Mutating an antibody Fv against PRTRC system protein C

The target was PRTRC system protein C from Marinobacterium, possibly a single domain of it: MNRIFAIGTLTEIPDPAPLGSLQDAYELLAQRFPQIRHSAVFESDAVAVDESTVRYTIPLPVMKTNG

Starting Fv, with heavy chain (HC) and light chain (LC) each numbered sequentially: VH: QVQLVQSGAEVKKPGSSVKVSCKASGGNFGDYFFSWVRQAPGQGLEWMGWIFPMFSTTNYAQKFQGRVIITADESSNTAYMELNSLKSEDTAVYYCAKHESEFELDGRIRNLFVMDIWGQGTMVTVSS VL: DIVLTQTPLSLPVSLGDQASISCRSSQSLSGFPGKRPLHWYLQKPGQSPKLLIYKDSNRASGVPDRFSGSGSGTDFTLKISRVEAEDLGVYFCSQGHIFRPITFGAGTKLELK

Structure prediction before any mutation:
Amino acid sequence: MNRIFAIGTLTEIPDPAPLGSLQDAYELLAQRFPQIRHSAVFESDAVAVDESTVRYTIPLPVMKTNG
Amino acid sequence: QVQLVQSGAEVKKPGSSVKVSCKASGGNFGDYFFSWVRQAPGQGLEWMGWIFPMFSTTNYAQKFQGRVIITADESSNTAYMELNSLKSEDTAVYYCAKHESEFELDGRIRNLFVMDIWGQGTMVTVSS
Amino acid sequence: DIVLTQTPLSLPVSLGDQASISCRSSQSLSGFPGKRPLHWYLQKPGQSPKLLIYKDSNRASGVPDRFSGSGSGTDFTLKISRVEAEDLGVYFCSQGHIFRPITFGAGTKLELK
Repeated sequence: MNRIFAIGTLTEIPDPAPLGSLQDAYELLAQRFPQIRHSAVFESDAVAVDESTVRYTIPLPVMKTNG
Repeated sequence: QVQLVQSGAEVKKPGSSVKVSCKASGGNFGDYFFSWVRQAPGQGLEWMGWIFPMFSTTNYAQKFQGRVIITADESSNTAYMELNSLKSEDTAVYYCAKHESEFELDGRIRNLFVMDIWGQGTMVTVSS
Repeated sequence: DIVLTQTPLSLPVSLGDQASISCRSSQSLSGFPGKRPLHWYLQKPGQSPKLLIYKDSNRASGVPDRFSGSGSGTDFTLKISRVEAEDLGVYFCSQGHIFRPITFGAGTKLELK
């Protein structure tokens, strides 16, 4: 089963760790998208794209402006 | 505007390897998918594989699996295609091409797997 | 792999003729989990391919409105309402999806009679 990730505006980021766990992929993604470190991703979040590919959407934190 | 400029023509002997470069200017190199497509003289287009440079993730056509290596260097905005164990049947023009994406109504970007910008092509001739 | 079959392989025309090119896919491009877009490229003699129609029916930037694409499922058509000299060349249909091979039709050569 192939994984892709959606982070912000990019919806089809191919799995940076295809031989690793979901957590392994998440950690590599966080090196390029550090803002996702405040989010979580779970196996149950998978949404089928086709018969051999699933997408995980990693939410970005809401940006707050503190006065 | 993205532009793709490829390395020059090459003449190779059977059994050797070739590495073709594709330098991108403009845009966000790491965010695009790039494909390599070849065309033998008088023949149609044959997809070889794509790369997503941000993580160097690749996908190869089965025909080329084991012989092709596609790489990218974000620091130079350059993609490369290396084809090993060359045969006379590998004589072709090799193109690199950038995939296009579209903005959806919710602001998300979807890869269309369509190649909107093509390099000028690199002729590779394999002869004894 | 999805095989795209183009007909005809050669299409001789006179300037001003209407032209129609067919692309048939070996599997439906509509369905689970979603529609897979079909694209058309034109390769003029001595040039790189150039995107003509994307997502079945959308013209790429700078493409004149005499070009139209249509179809769904397995059957897709490119039409040229009046052929001009700059339209001569080879037309390719194409499809792709992440982790699935990108494939092309064999091409249709549009040429003068």

All structures and binding effects were computed with a model rather than measured.

Round 1 combined HC W50->F and HC R108->N, and predicted affinity was far lower. W50 in CDR-H2 had rested against target P14, and R108 in CDR-H3 against target T11. Both replacements were smaller and may have left gaps, but the model could not place the variant reliably, so the starting design remained the running best.

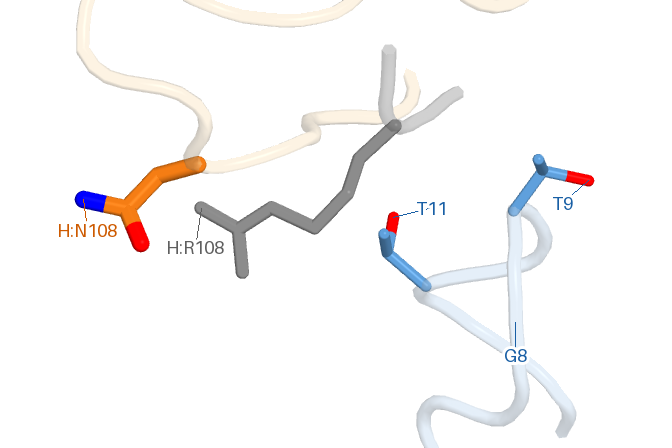
HC R108->N overlaid on the earlier pose near target G8, T9 and T11, with the old side chain gray, the new one orange and the target's residues blue. The close-ups each come from a single predicted structure, whose polar contacts are dashed; a bond that most other predictions lack is treated as absent in the text.

In round 2, HC I109->L with LC F99->G was computed to be strongly unfavorable. I109 had formed main-chain hydrogen bonds with target T9 and T11, while F99 in CDR-L3 had lain against target N2, I4, P14 and T53. No dependable complex emerged. Leucine can offer the same backbone bonds, whereas glycine removes the whole ring, making F99->G the likelier cause.

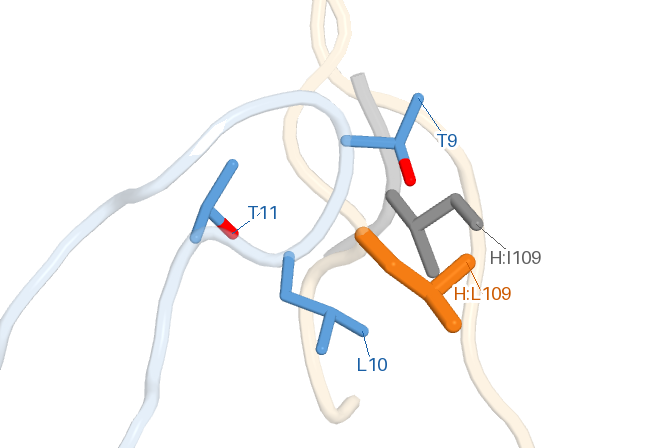
HC I109->L superimposed on the earlier pose beside target T9, L10 and T11.

Round 3 introduced HC F33->K, HC I109->R and LC F99->P, which together were predicted to diminish binding sharply. The binding mode became uncertain. Both phenylalanines had touched target P14 and I109 had touched target T9, so charged side chains and a backbone-constraining proline were plausibly poor substitutes for this nonpolar packing.

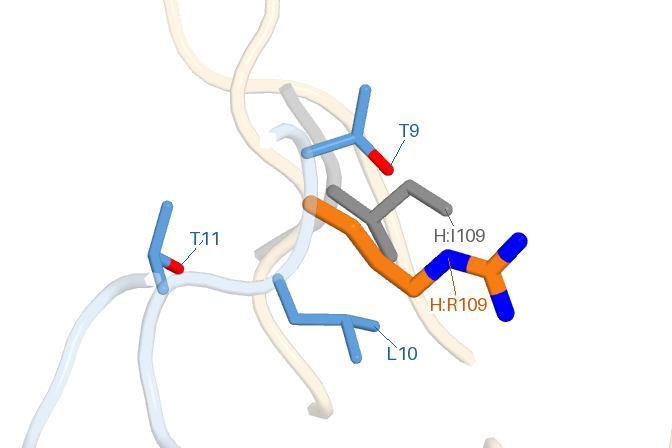
HC I109->R with target T9, L10 and T11.

The round 4 pair, LC I98->F and LC F99->L, was far inferior by the score. These neighbors had shared contact with target I4, and the model gave no trustworthy arrangement for their replacements. Since both stayed hydrophobic, the result suggested that shape mattered in CDR-L3 as well as nonpolar character.

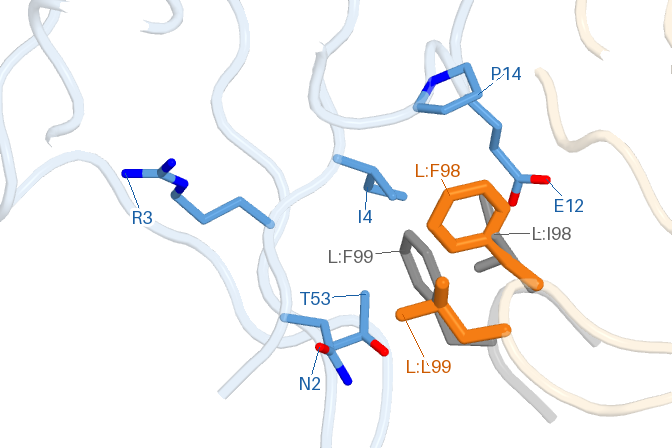
LC I98->F and F99->L near target N2, I4, P14 and T53.

Round 5 made HC T57->V, HC R108->I and LC P33->K, and predicted affinity was higher. V57 kept the contact with target P14 while exchanging a hydroxyl for a methyl, which should suit a proline ring. I108 met target T11 as the arginine had. In CDR-L1, P33 had sat against target V49 and D50, whereas K33 only grazed target A48 and V49.

Elsewhere, HC I109 lost its main-chain bond to target T9, LC R100 lost its salt bridge to target D50, and HC R110 came near the like-charged target R55. The contacts therefore did not readily explain the gain. All three mutations were carried into the running best.

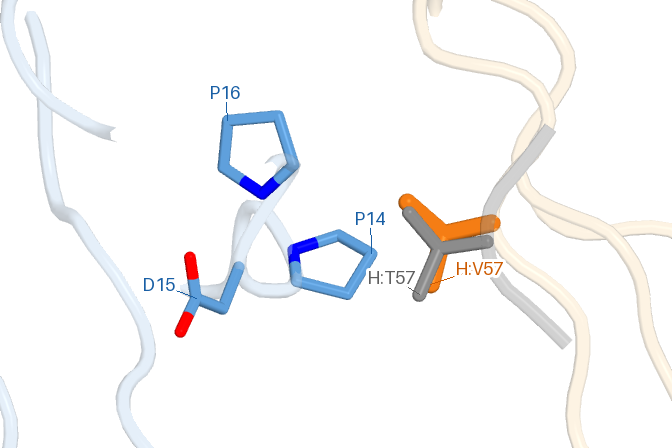
HC T57->V beside target P14, D15 and P16.

For round 6, the mutations were HC F52->I, HC F103->D and LC I98->M, and the computed effect was very unfavorable. F52 had covered target I13 and P14, I98 had met target I4 and P14, and F103 had no stable contact with the target. Reshaping two side chains around P14 could have spoiled the fit, though the prediction was too uncertain to show this.

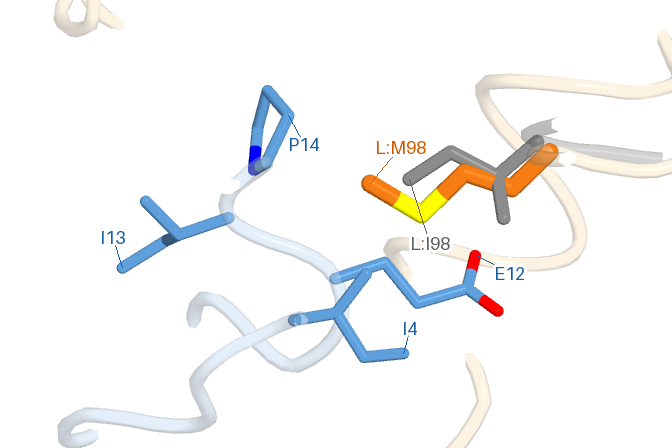
LC I98->M placed on the earlier pose among target I4, E12, I13 and P14.

Round 7 paired HC I109->L with two reversions, HC I108->R and LC K33->P, and predicted binding was essentially unchanged. R108 kept the contact with target T11, added T9 and hydrogen-bonded to the backbone of target G8. L109 gave up packing on T9 but bonded to its main chain and kept the bond to T11. P33 only brushed target V49. These positions appeared to allow some latitude, and the running best stayed as it was.

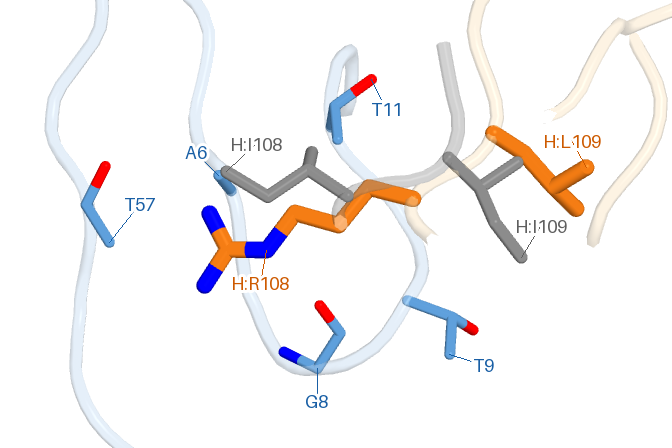
HC I109->L and I108->R near target G8, T9 and T11.

With LC K33->R, LC R36->H and LC I98->N in round 8, predicted affinity fell steeply. Position 33 lost its faint contact with target A48 and V49, as did position 36 with target D50 and E51. The polar N98 left target I4 and P14 and merely skimmed T53, probably giving up useful hydrophobic packing. Also lost were the contacts of HC I109 with target T9 and LC F99 with target T53, and the salt bridge from LC R100 to target E51.

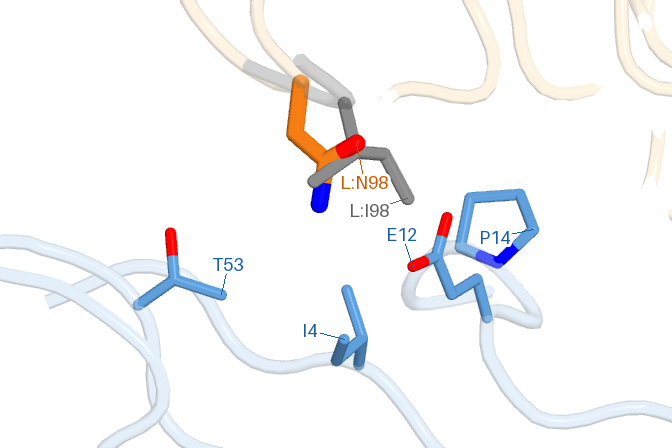
LC I98->N with target I4, E12, P14 and T53.

Round 9 tested HC F55->R and LC F32->Y, a combination much inferior by the score. F55 had nestled among target I13, P16, L29, R32 and F33, while LC F32 had only slight contact with target E51. The model did not settle on a binding mode. An arginine in that largely nonpolar patch, close to the target's own R32, seemed the more disruptive change.

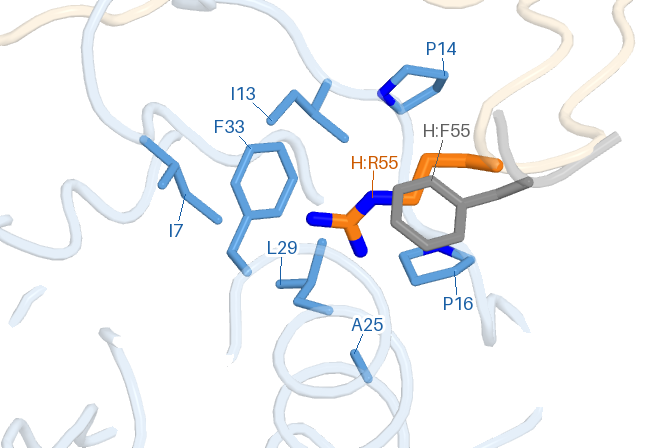
HC F55->R overlaid on the earlier pose near target I13, P16, L29 and F33.

HC F55->W, LC F32->W and LC R100->F, made together in round 10, were predicted to diminish binding greatly. No reliable structure resulted. Tryptophan may have been the wrong shape for the patch around target I13 and L29, and F100 could not replace the arginine's salt bridge to target E51. The part played by W32, at a previously marginal contact, was unclear.

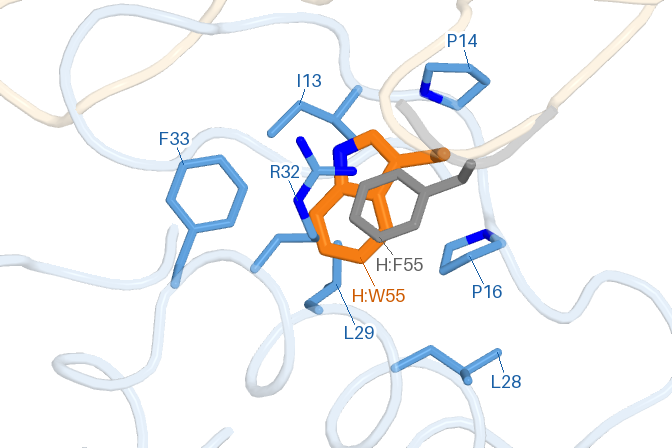
HC F55->W superimposed on the earlier pose among target I13, P16, L28, L29, R32 and F33.

Round 11 brought LC K35->R and LC R100->S, which were computed to be favorable. K35 had made no lasting contact, but R35 formed salt bridges with target E12 and D50, lay against target V49 and hydrogen-bonded to its backbone. Arginine's broad guanidinium group can engage several partners at once, which may have outweighed its closeness to target R55.

S100 gave up the salt bridge to target E51 and had no steady partner. HC I108 also lost its contact with target T11, and HC I109 its packing on T9 and bond to T11. Both mutations joined the running best, though their separate contributions were unknown.

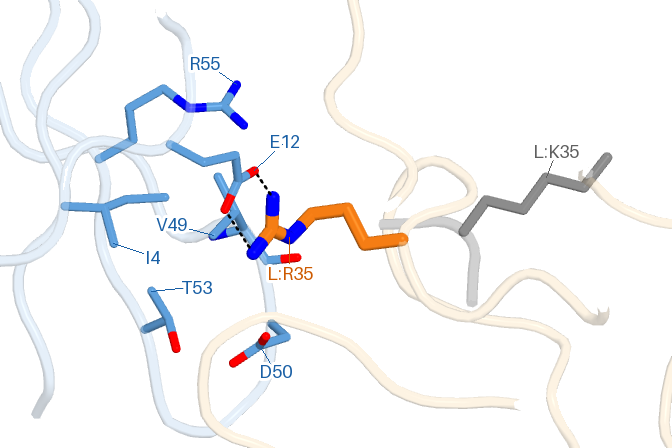
LC K35->R amid target E12, V49, D50 and R55.

In round 12, HC F33->L with HC V57->I gave much lower predicted affinity. F33 in CDR-H1 had pressed against target E12 and P14, and the smaller leucine held neither. I57 retained target P14 and reached P16, while HC F103 gained contact with target T11. These additions apparently did not make up for the missing aromatic ring, although I57 itself could also have been unhelpful.

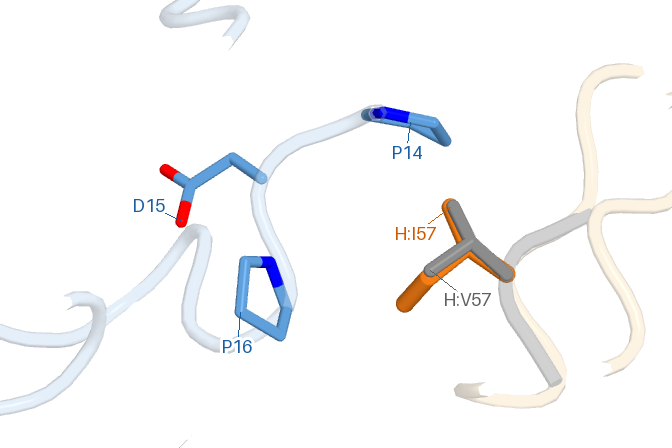
HC V57->I next to target P14, D15 and P16.

Round 13, HC F52->R with LC R36->Y, was computed to be highly unfavorable. The mutations put a charge where F52 had met the nonpolar target I13 and P14, and removed the charge that by now paired R36 with target E51. Either could have been costly, and the modelled complex was too doubtful to distinguish them.

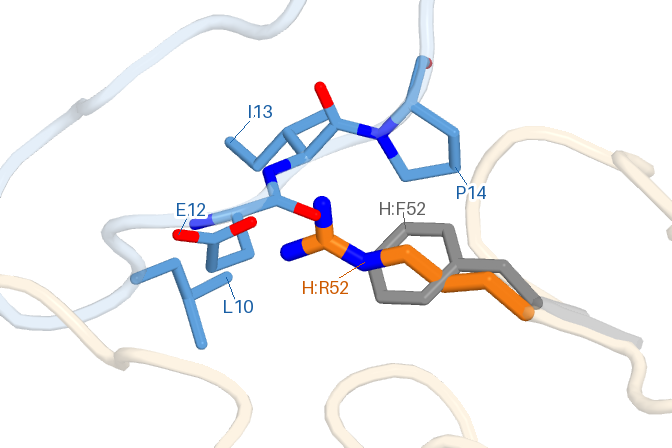
HC F52->R set on the earlier pose near target L10, E12, I13 and P14.

The mutations in round 14 were HC F55->N and HC R110->V, and the variant was greatly inferior by the score. Its placement on the target was unresolved. R110 had scarcely reached target T11, so the more likely problem was a small polar amide replacing the ring that had spanned target I13, P16, L29 and R32.

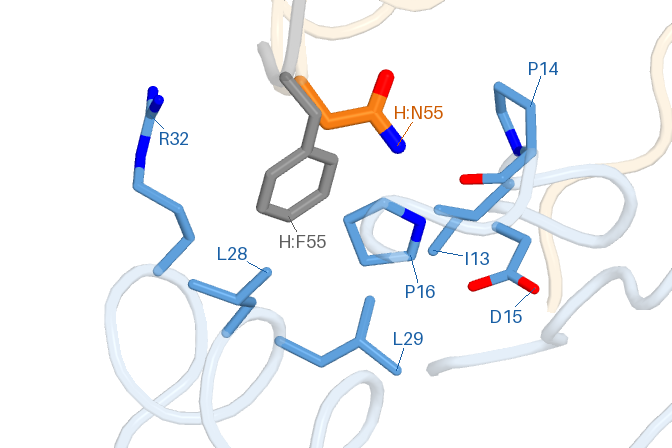
HC F55->N overlaid on the earlier pose by target I13, P16, L29 and R32.

Round 15 combined HC F55->L and HC I109->L, and predicted binding dropped substantially. L55 still touched target I13, L29 and R32 but no longer P16. L109 kept the contact with target T11 and added a main-chain bond to target E12. HC E104 and D106 gained salt bridges with target R55, although E104 also approached the like-charged target E12.

Contacts disappeared between HC D31 and target L10, HC F33 and target E12, and LC F32 and target V49. Because I109->L had been part of the neutral round 7, incomplete filling of the F55 site was the more plausible explanation.

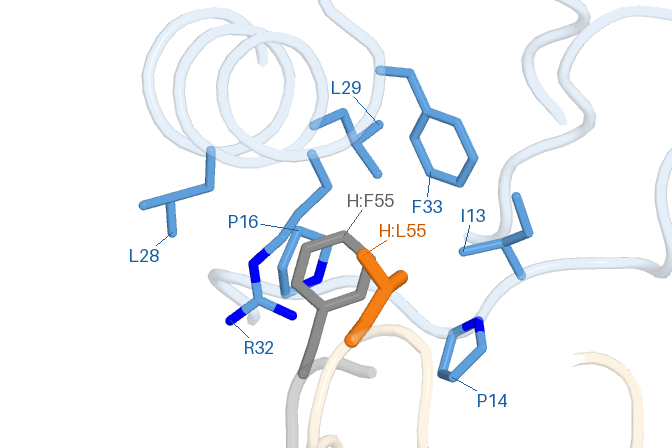
HC F55->L among target I13, P16, L29 and R32.

In round 16, HC V114->A and LC P37->S were predicted to boost binding. Neither position had a persistent target contact before or after. LC H97 gained contact with target E12, while LC F32 lost target A48 and LC R35 lost its bond to the backbone of target V49. A smaller side chain in CDR-H3 and a freer backbone in CDR-L1 may have let the loops settle differently, but the contacts did not establish a cause. This variant became the running best.

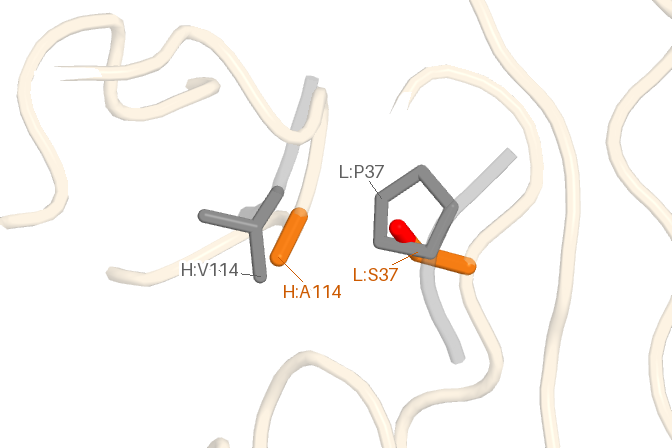
HC V114->A and LC P37->S, with no target residue close enough to be drawn.

Round 17 applied HC F55->L, HC E102->Y and LC R35->F, and predicted affinity was far lower. L55 held target L29 and R32 but lost I13 and P16. Y102 lost the glutamate's slight contact with target T9. F35 stayed against target V49 and removed the like-charge pairing with R55, but could not form the salt bridges to target E12 and D50.

LC R36 also lost its salt bridge to target E51, and LC H97 its contact with target E12. HC I109 gained a bond to target T11, LC I98 reached target I4, and HC R110 drew near target R55. Weakening both the nonpolar and the charged contacts probably accounted for the decline.

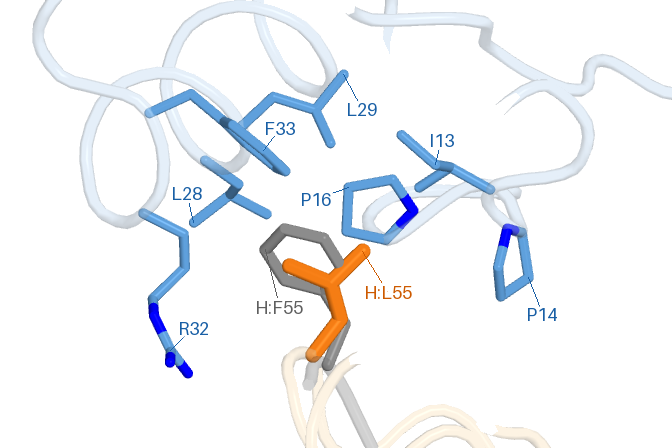
HC F55->L with target I13, P16, L29, R32 and F33.

The best design overall came from round 16. It carried HC T57->V, R108->I and V114->A with LC P33->K, K35->R, P37->S and R100->S. Its interface was confidently modelled, and it was far superior to the start by the score.

Final sequences: VH: QVQLVQSGAEVKKPGSSVKVSCKASGGNFGDYFFSWVRQAPGQGLEWMGWIFPMFSVTNYAQKFQGRVIITADESSNTAYMELNSLKSEDTAVYYCAKHESEFELDGIIRNLFAMDIWGQGTMVTVSS VL: DIVLTQTPLSLPVSLGDQASISCRSSQSLSGFKGRRSLHWYLQKPGQSPKLLIYKDSNRASGVPDRFSGSGSGTDFTLKISRVEAEDLGVYFCSQGHIFSPITFGAGTKLELK

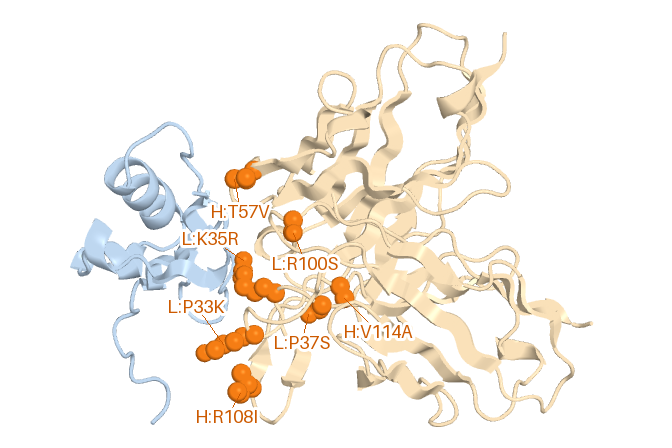
The whole final complex, with the target pale blue, the binder pale orange and side chains that differ from the start as orange spheres.

The predictions favored nonpolar, mostly aromatic coverage of the target loop around I13, P14 and P16. HC F33, W50, F52 and V57 and LC I98 surrounded target P14, while HC F55 linked that loop to the helix bearing target L29 and R32. HC M54 and E74 held target R32 by a backbone hydrogen bond and a salt bridge, and LC F99 covered target N2, I4 and T53. The predictions also favored positive side chains facing the acidic target E12, D50 and E51, supplied by LC R35 and R36.

Every variant that replaced HC F33, W50, F52 or F55, or LC I98 or F99, was computed to be much worse, even with another hydrophobic residue. Each carried more than one mutation, so the evidence against any single change was indirect. On these predictions, a binder should avoid shrinking, enlarging or adding polarity to those side chains, and avoid removing the CDR-L1 arginines. There appeared to be more freedom at HC 108 and 109, at LC 33 and 100, and at noncontacting loop positions such as HC 114 and LC 37.